# Side-chain requirements of a nanobody against a bacterial ester cyclase

The nanobody covered a surface of a bacterial ester cyclase where acidic loops and part of a helix lay beside strands bearing both nonpolar and charged side chains. All structures and binding effects described here were computed, and none of the binders was made or assayed.

Target sequence: MGGLPDVVHLSQRQAADVPSPTIHEWRPEMSTETNKQIARSFLQSVDDLDFEAWRATAAPDLVASANGGEVMNREEFEGMVRGITGAFSNGRHIIESQVAEGDRVATRLTWTALHTGEFNGVPASNRPVRVCGDSFDRIENGKVMEHHAQFDAMGMMVQIGAVPVPG

Starting nanobody: QVQLVESGGGLVQAGGSLRLSCAASGFTVSTYRMYWYRQAPGKEREWVAAIYASGGATRYADSVKGRFTISRDNAKNTVYLQMNSLKPEDTAVYYCNVVMKDDDGSYNRYWGQGTQVTVSA

Backbone model:
């Protein structure tokens, strides 16, 4: 009887008892956590080669860039990703850290894969790669509307044997 | 102030050709990536072609590759879409589009009003 913890009863506190400052604090935290999840899903849906799931997280009007290049639309960016997944198998986006404010999410990640196909004229090396990167996203209506990625392209080329180890 | 005005649409038989024009004002077309999109009845708007600002490279959706050509005339501040070997599936309203970065660092898309292309069997 008295020894059983009554787990139901910690849920007795009601949001209605909390004044306006609590509402203010709740809204930013809940929205930013949802936005972080959307940004993770955008990256990780590619790991299973599920481009229908990826498109569910990518706004039709997506604006994307990589390493400071010209912006791409959703279809152009998907084409780039399919090129990468055609050259690298078993890709995984490992989320290291995220911060979010308003509708923006910054994600620090590591991408791991195996170089099993031709990439930018480089024949398959069958070497593993581990590529560090960051993305800066804007979330709108539950989807990624902007996606700006920076990643260690030099390190990737060194790892597949296309460029000498920097000295 | 940014305006895009499409023209050149019409009715054409399958196998025919049309050339669409997009007259731009309020910006210089050669300094931005320019796009053509289309929307068929009951479908979402879909990308057709792009011409890059740097170097003028072009990209196409798979459904139009080899049949459509995007180009620009910088002196006229105009982008074109040459459509050859037209099919009934190409029937749509065709839109010109540009993406611009605004003052707060966000990107905005600007659209024209569209021009109707109808391809009869």
């Amino acid at each position: 009887m008295g020894g059983l913890p009554d787990v139901v009863h910690l849920s007795q506190r009601q949001a209605a008892d909390v004044p306006s400052p609590t509402i203010h604090e709740w809204r930013p935290e809940m929205s930013t956590e949802t936005n972080k999840q959307i940004a993770r899903s955008f990256l990780q849906s590619v790991d299973d080669l599920d481009f229908e799931a990826w498109r569910a997280t990518a706004a039709p009007d997506l604006v994307a860039s990589a390493n400071g290049g010209e912006v791409m639309n959703r279809e152009e960016f998907e084409g780039m990703v399919r090129g990468i997944t055609g050259a690298f198998s078993n890709g995984r986006h490992i989320i290291e850290s995220q911060v979010a404010e308003g509708d923006r999410v910054a994600t620090r990640l590591t991408w791991t894969a195996l170089h099993t196909g031709e990439f930018n004229g480089v024949p398959a090396s069958n070497r593993p790669v581990r590529v560090c990167g960051d993305s800066f996203d804007r979330i709108e209506n539950g989807k990624v509307m902007e996606h700006h990625a920076q990643f260690d392209a030099m390190g990737m080329m060194v790892q597949i044997g296309a460029v000498p180890v920097p000295g | 102030q940014v305006q895009l005005v499409e023209s050149g649409g019409g009715l054409v038989q399958a196998g025919g050709s049309l050339r669409l024009s997009c007259a731009a004002s309020g910006f210089t077309v050669s300094t931005y990536r320019m796009y053509w999109y289309r929307q068929a009845p009951g479908k979402e708007r879909e990308w057709v072609a792009a011409i890059y600002a740097s170097g003028g490279a072009t990209r196409y959706a798979d459904s139009v590759k080899g049949r459509f050509t995007i180009s620009r005339d910088n002196a006229k501040n105009t982008v074109y879409l040459q459509m050859n070997s037209l099919k009934p599936e190409d029937t749509a309203v065709y839109y010109c589009n540009v993406v611009m970065k605004d003052d707060d660092g966000s990107y905005n898309r600007y659209w024209g009003q569209g021009t109707q292309v109808t391809v009869s069997a």

Residues are numbered sequentially along each chain, without an antibody scheme. Initially, the binder's CDR1, CDR2 and adjoining framework met the target between E70 and E76, while CDR3 reached target D61, L62, V63, V71, E146 and H148. Each round made substitutions in the best binder so far, the working design, and was judged against it.

## 1. Positions 35 and 52

Substituting Y to V at position 35 and Y to F at position 52 was expected to hurt greatly. In CDR1, Y35 had packed against and hydrogen-bonded to target N73 and E76, whereas Y52 in CDR2 had only grazed the target. The variant could not be placed reliably, though valine was presumably too short to replace Y35.

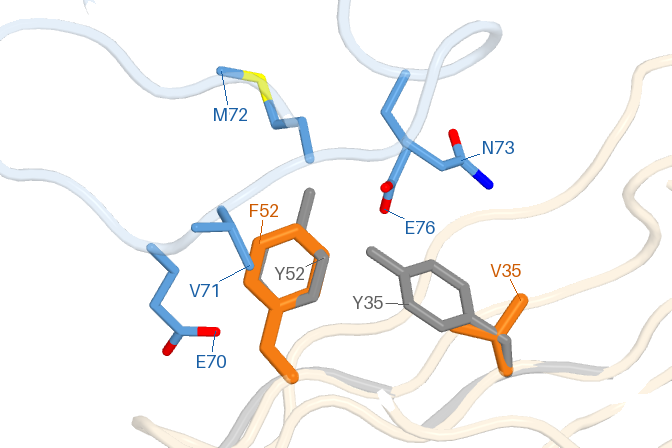
Y to V at position 35 and Y to F at position 52, overlaid on the earlier pose near target E70, N73 and E76, with old side chains gray, new ones orange and target residues blue. In every panel, a dashed line is a polar contact in that particular model; the discussion ignores those that don't recur across predictions.

## 2. Positions 35 and 54

With Y to N at position 35 and S to R at position 54, the variant was expected to be a much weaker binder. N35 scarcely reached target N73, and position 54 in CDR2 lost its backbone hydrogen bond to target E70. The binder shifted, gaining salt bridges to target R74 and E76 but losing the one between its R33 and target E70.

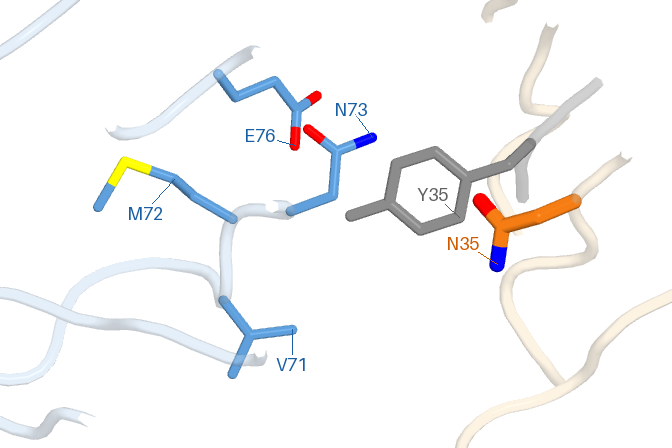
Y to N at position 35, beside target V71, M72, N73 and E76.

## 3. Positions 54 and 105

The pairing of S to D at position 54 with G to A at position 105 was expected to hurt severely. The backbone bond from position 54 to target E70 disappeared, perhaps because the two carboxylates repelled each other. Position 105 in CDR3 stayed at the margin of the interface.

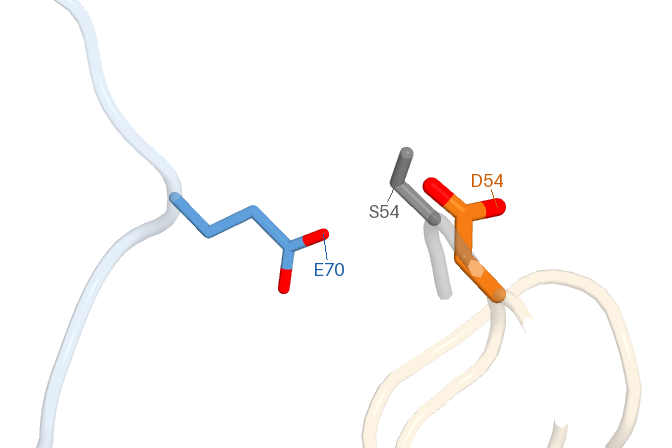
S to D at position 54, beside target E70.

## 4. Positions 54 and 109

Changing S to T at position 54 and R to E at position 109 was expected to give a far weaker binder. R109 in CDR3 had hydrogen-bonded to the backbone of target D61 and L62. No dependable pose emerged, but glutamate would plausibly fit poorly beside the acidic D61.

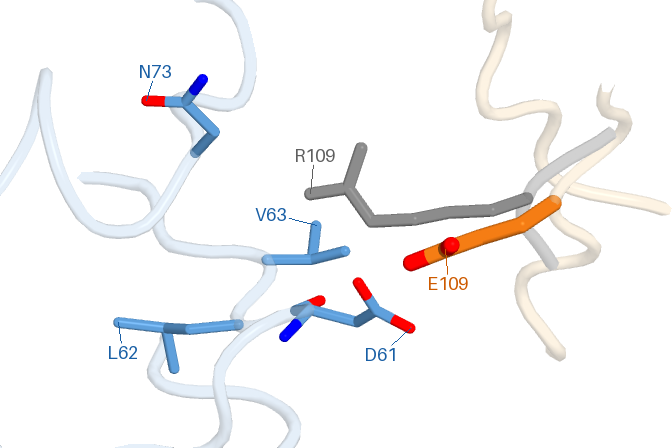
R to E at position 109, overlaid on the earlier pose near target D61, L62, V63 and N73.

## 5. Positions 32 and 109

Together, Y to N at position 32 and R to H at position 109 were expected to help. Position 32 in CDR1 made no lasting contact in either form. H109 kept the packing and backbone bond at target D61 but lost the bond to L62, while binder Y107 gained a backbone hydrogen bond to target R138. These contacts did not clearly explain the gain. Both substitutions entered the working design.

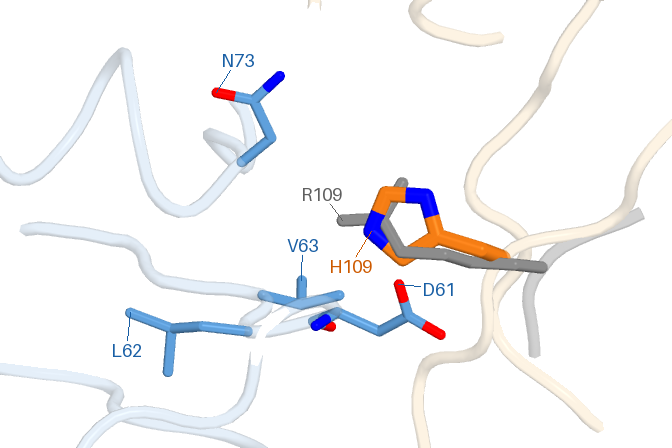
R to H at position 109, beside target D61, L62, V63 and N73.

## 6. Positions 33, 35 and 107

Combining R to Q at position 33, Y to R at position 35 and Y to H at position 107 was expected to hurt badly. In CDR1, Q33 gave up salt bridges to target E70 and E76, while R35 bridged to E76 but lacked the tyrosine's packing. In CDR3, the smaller H107 no longer lay against target V71 and H148. New polar contacts apparently could not offset these losses.

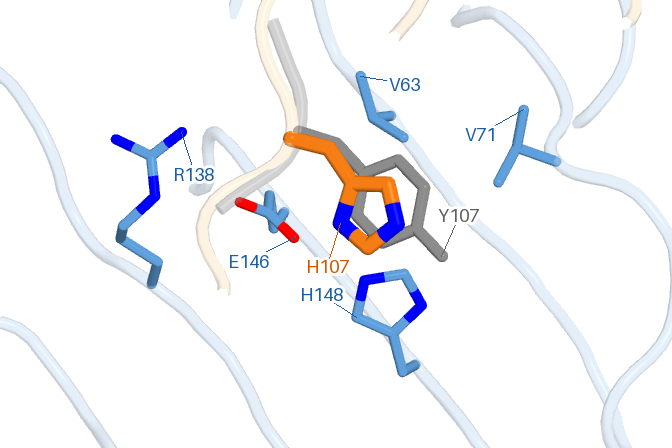
Y to H at position 107, among target V63, V71, R138, E146 and H148.

## 7. Positions 54, 106 and 109

A variant carrying S to T at position 54, S to G at position 106 and H to F at position 109 was expected to bind far more weakly. T54 lost the backbone bond to target E70, and F109 rested on target D61 and V63 without hydrogen bonding. In CDR3, both the packing of position 106 on target R138 and Y107's bond to it vanished, possibly because glycine loosened the loop.

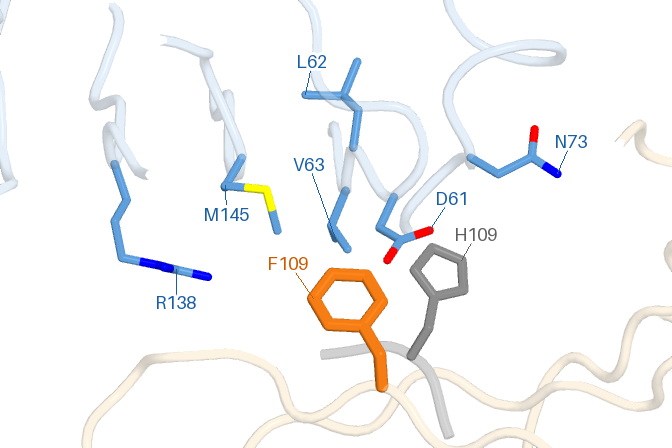
H to F at position 109, with target D61, L62, V63 and M145.

## 8. Positions 52 and 106

Substituting Y to K at position 52 and S to R at position 106 was expected to produce a stronger binder. K52 only brushed target E70. R106 formed a salt bridge with target D103 and still lay against target R138 despite their like charges. Added positive charge may have suited this largely acidic site, and both substitutions were carried forward.

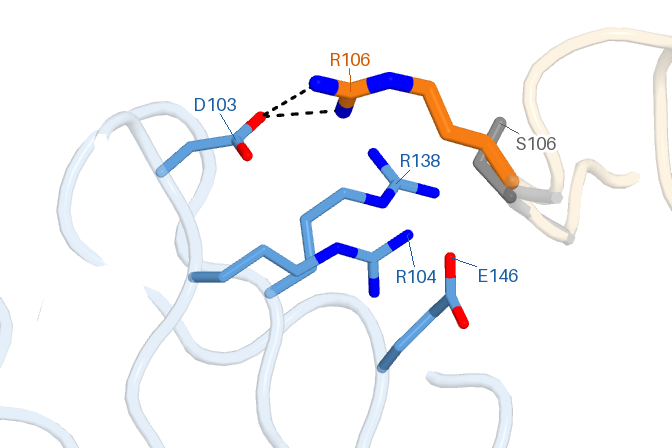
S to R at position 106, among target D103, R104, R138 and E146.

## 9. Positions 53, 54 and 106

The set of A to G at position 53, S to T at position 54 and R to M at position 106 was expected to hurt. Both CDR2 positions lost their backbone bonds to target E70, suggesting that their side chains influenced the loop's shape. Uncharged M106 still contacted target R138 but could not pair with D103.

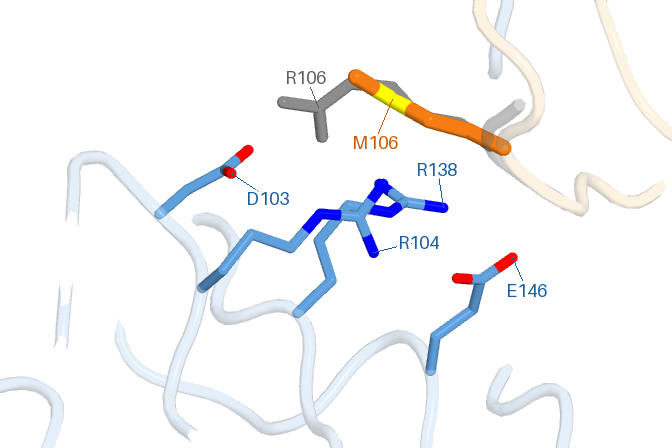
R to M at position 106 near target D103 and R138, with the old binder overlaid on the new pose.

## 10. Positions 50 and 53

After A to E at position 50 and A to P at position 53, both in CDR2, weaker binding was expected. E50 brought a negative charge close to target E76. Proline, which has no backbone amide hydrogen, lost the bond to target E70, as did the neighbouring binder S54.

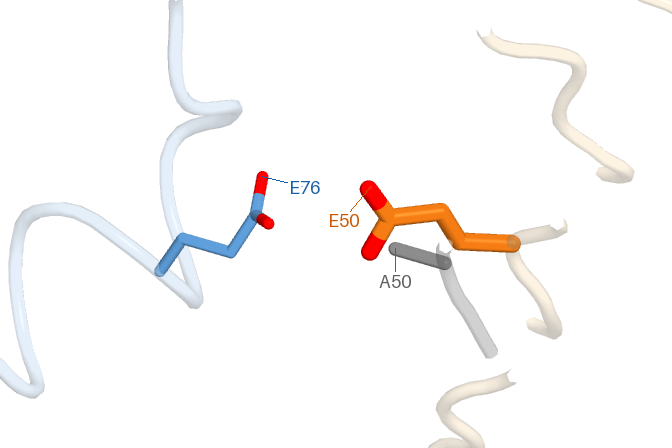
A to E at position 50, beside target E76.

## 11. Positions 33 and 106

Changing R to Q at position 33 and R to S at position 106 was expected to make little difference, and the working design was retained. Salt bridges to target E70, E76 and D103 disappeared, but Q33 still bonded to the backbone of target V71, and binder N108 gained a hydrogen bond to target R138. The bridges therefore seemed dispensable or replaceable.

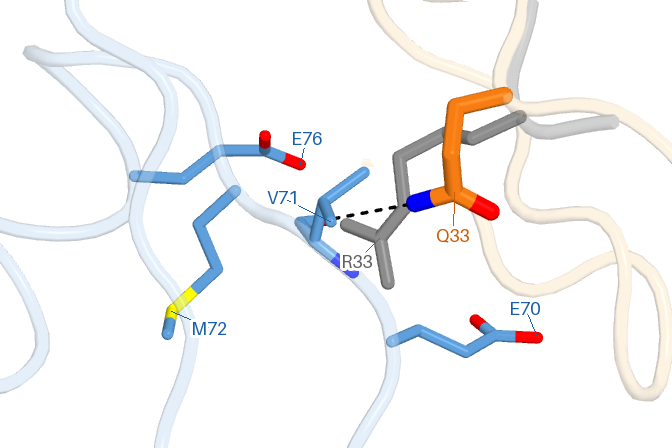
R to Q at position 33, beside target E70, V71, M72 and E76.

## 12. Positions 33, 99 and 100

Introducing R to N at position 33, V to I at position 99 and M to L at position 100 was expected to help. N33 gave up the salt bridges but kept the bond to the target V71 backbone. In CDR3, the larger I99 added target N73 to its packing on V63 and V71, while L100 made no stable contact.

The binder shifted, and its K52 now bonded to the V71 backbone and formed a salt bridge with target E76, perhaps taking over part of the arginine's role. No substitution could be credited alone, and all three joined the working design.

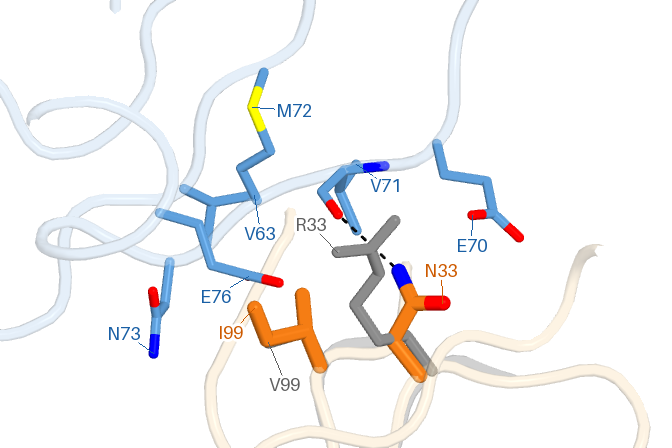
R to N at position 33 and V to I at position 99, with target V63, V71, N73 and E76.

## 13. Positions 52, 107 and 109

With K to N at position 52, Y to V at position 107 and H to Y at position 109, a much weaker binder was expected. N52 lost both of the lysine's bonds. V107 preserved the backbone hydrogen bonds but fell short of target V71 and H148. The broader contacts of Y109, extending to target N73 and R74, apparently did not compensate.

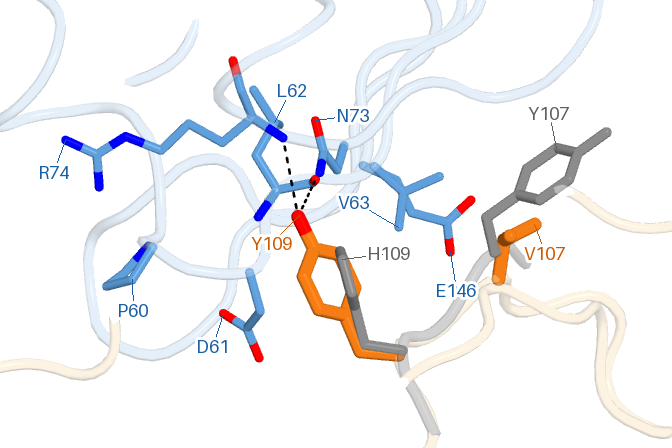
Y to V at position 107 and H to Y at position 109 near target D61, V63, R74 and E146, with the old binder overlaid on the new pose.

## 14. Positions 107 and 109

The substitutions Y to G at position 107 and H to N at position 109 were expected to hurt greatly. Although the pose moved, N109 reproduced histidine's contacts with target D61, and G107 kept the backbone bonds to target R138 and E146. The missing aromatic packing was thus the likelier cause.

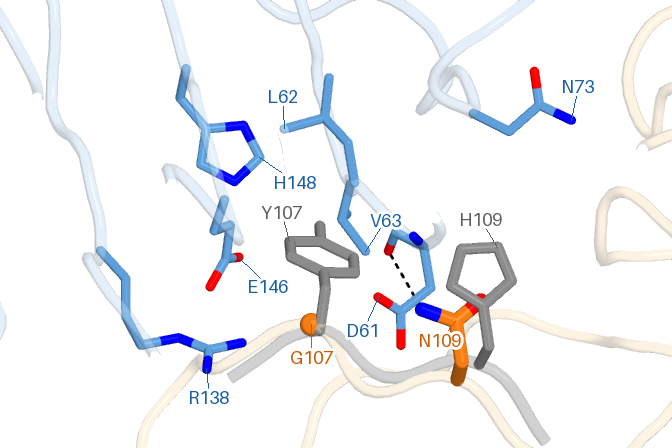
Y to G at position 107 and H to N at position 109, with target D61, V63, R138, E146 and H148.

## 15. Positions 52, 99 and 109

A design with K to R at position 52, I to R at position 99 and H to N at position 109 was expected to be a weaker binder. In a shifted pose, R52 added a salt bridge to target E70, and N109 still held target D61. R99 bonded to the target L62 backbone but left V71. Placing a charge against the nonpolar target V63 may have cost more than the new bonds returned.

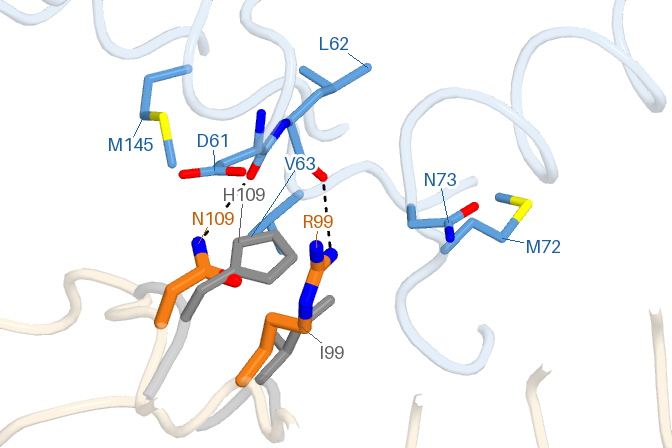
I to R at position 99 and H to N at position 109 near target D61, L62, V63 and N73, with the old binder overlaid on the new pose.

## 16. Positions 35, 99 and 109

Substituting Y to T at position 35, I to P at position 99 and H to Y at position 109 was expected to hurt severely. The binder moved, and T35 lost the hydrogen bond to target E76, while P99 only skimmed target V63 and V71. Y109 contacted target D61 through V63, but the two shorter side chains probably left the interface underfilled.

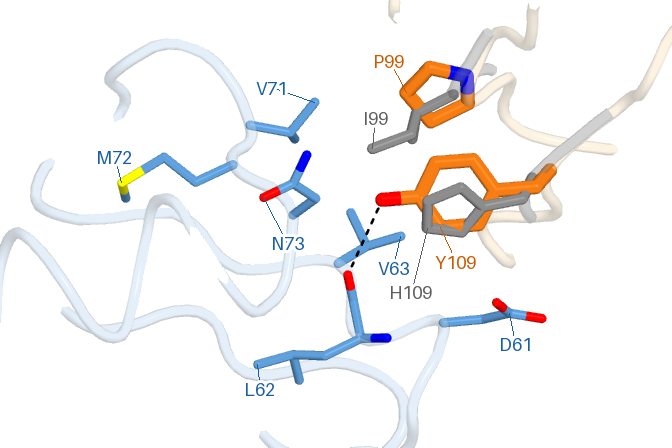
H to Y at position 109 and I to P at position 99, with target D61, L62, V63, V71 and N73.

## 17. Positions 52 and 106

Together, K to L at position 52 and R to H at position 106 were expected to hurt. Leucine could not make the polar bonds to target V71 and E76, and H106 lost the bridge to target D103 as the pose shifted. Since losing that bridge had been tolerated in round 11, the lysine was plausibly the greater loss.

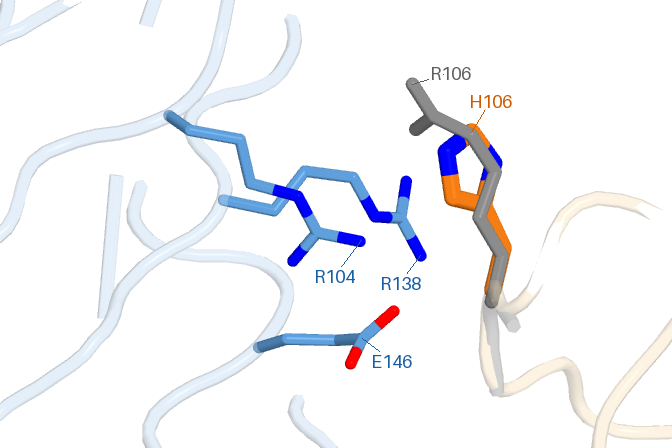
R to H at position 106 near target R104, R138 and E146, with the old binder overlaid on the new pose.

## 18. Positions 52, 107 and 109

Changing K to Y at position 52, Y to F at position 107 and H to N at position 109 was expected to yield a far weaker binder. Y52 replaced the salt bridge to target E76 with a hydrogen bond and packing, whereas F107 and N109 kept their predecessors' contacts. The binder shifted, losing bonds from positions 33 and 52 to target V71 and from S54 to target E70, which may explain the decline.

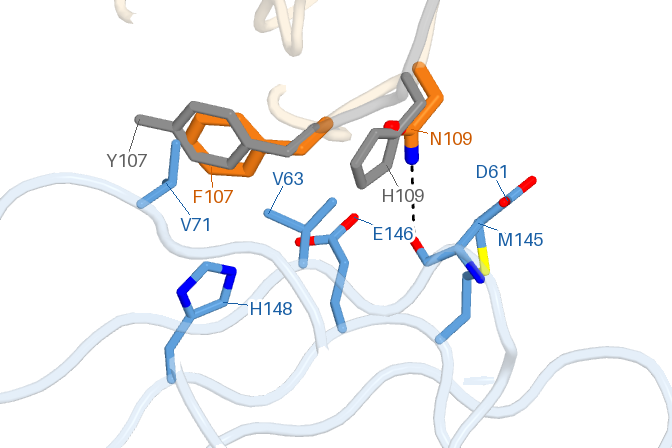
Y to F at position 107 and H to N at position 109 near target D61, V63, V71, E146 and H148, with the old binder overlaid on the new pose.

## The resulting design and the target's preferences

The best design came from round 12 and was expected to be a far stronger binder than the starting nanobody. It differed by N32, N33, K52, I99, L100, R106 and H109.

Final sequence: QVQLVESGGGLVQAGGSLRLSCAASGFTVSTNNMYWYRQAPGKEREWVAAIKASGGATRYADSVKGRFTISRDNAKNTVYLQMNSLKPEDTAVYYCNVILKDDDGRYNHYWGQGTQVTVSA

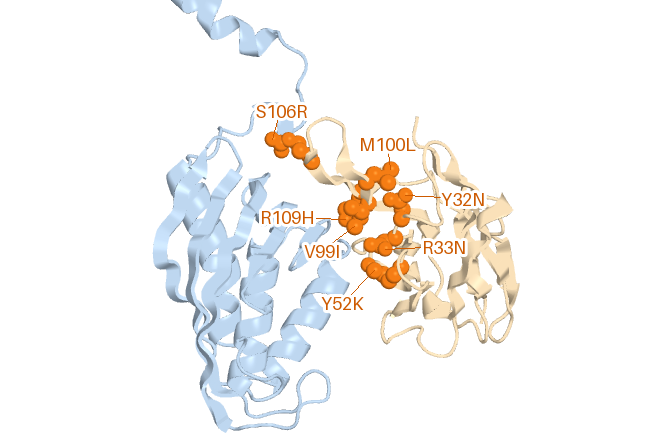
The final complex, with the target pale blue, the binder pale orange and side chains differing from the start as orange spheres.

Because substitutions always came in groups, preferences at single positions remained inferences. The predictions favored a well-filled interface, with binder Y35 against target N73 and E76, an aliphatic residue such as I99 over target V63 and V71, and Y107 spanning those valines and target E146 and H148. Around this core, they favored lysine at position 52 facing target E76, a hydrogen-bond donor at 33 for the target V71 backbone, A53 and S54 presenting their backbone to target E70, and histidine at 109 beside target D61. Position 106 accommodated arginine or serine.

The predictions disfavored designs that replaced Y35 or Y107, disturbed positions 53 and 54, put arginine or proline at 99, or set acidic side chains near target D61, E70 or E76.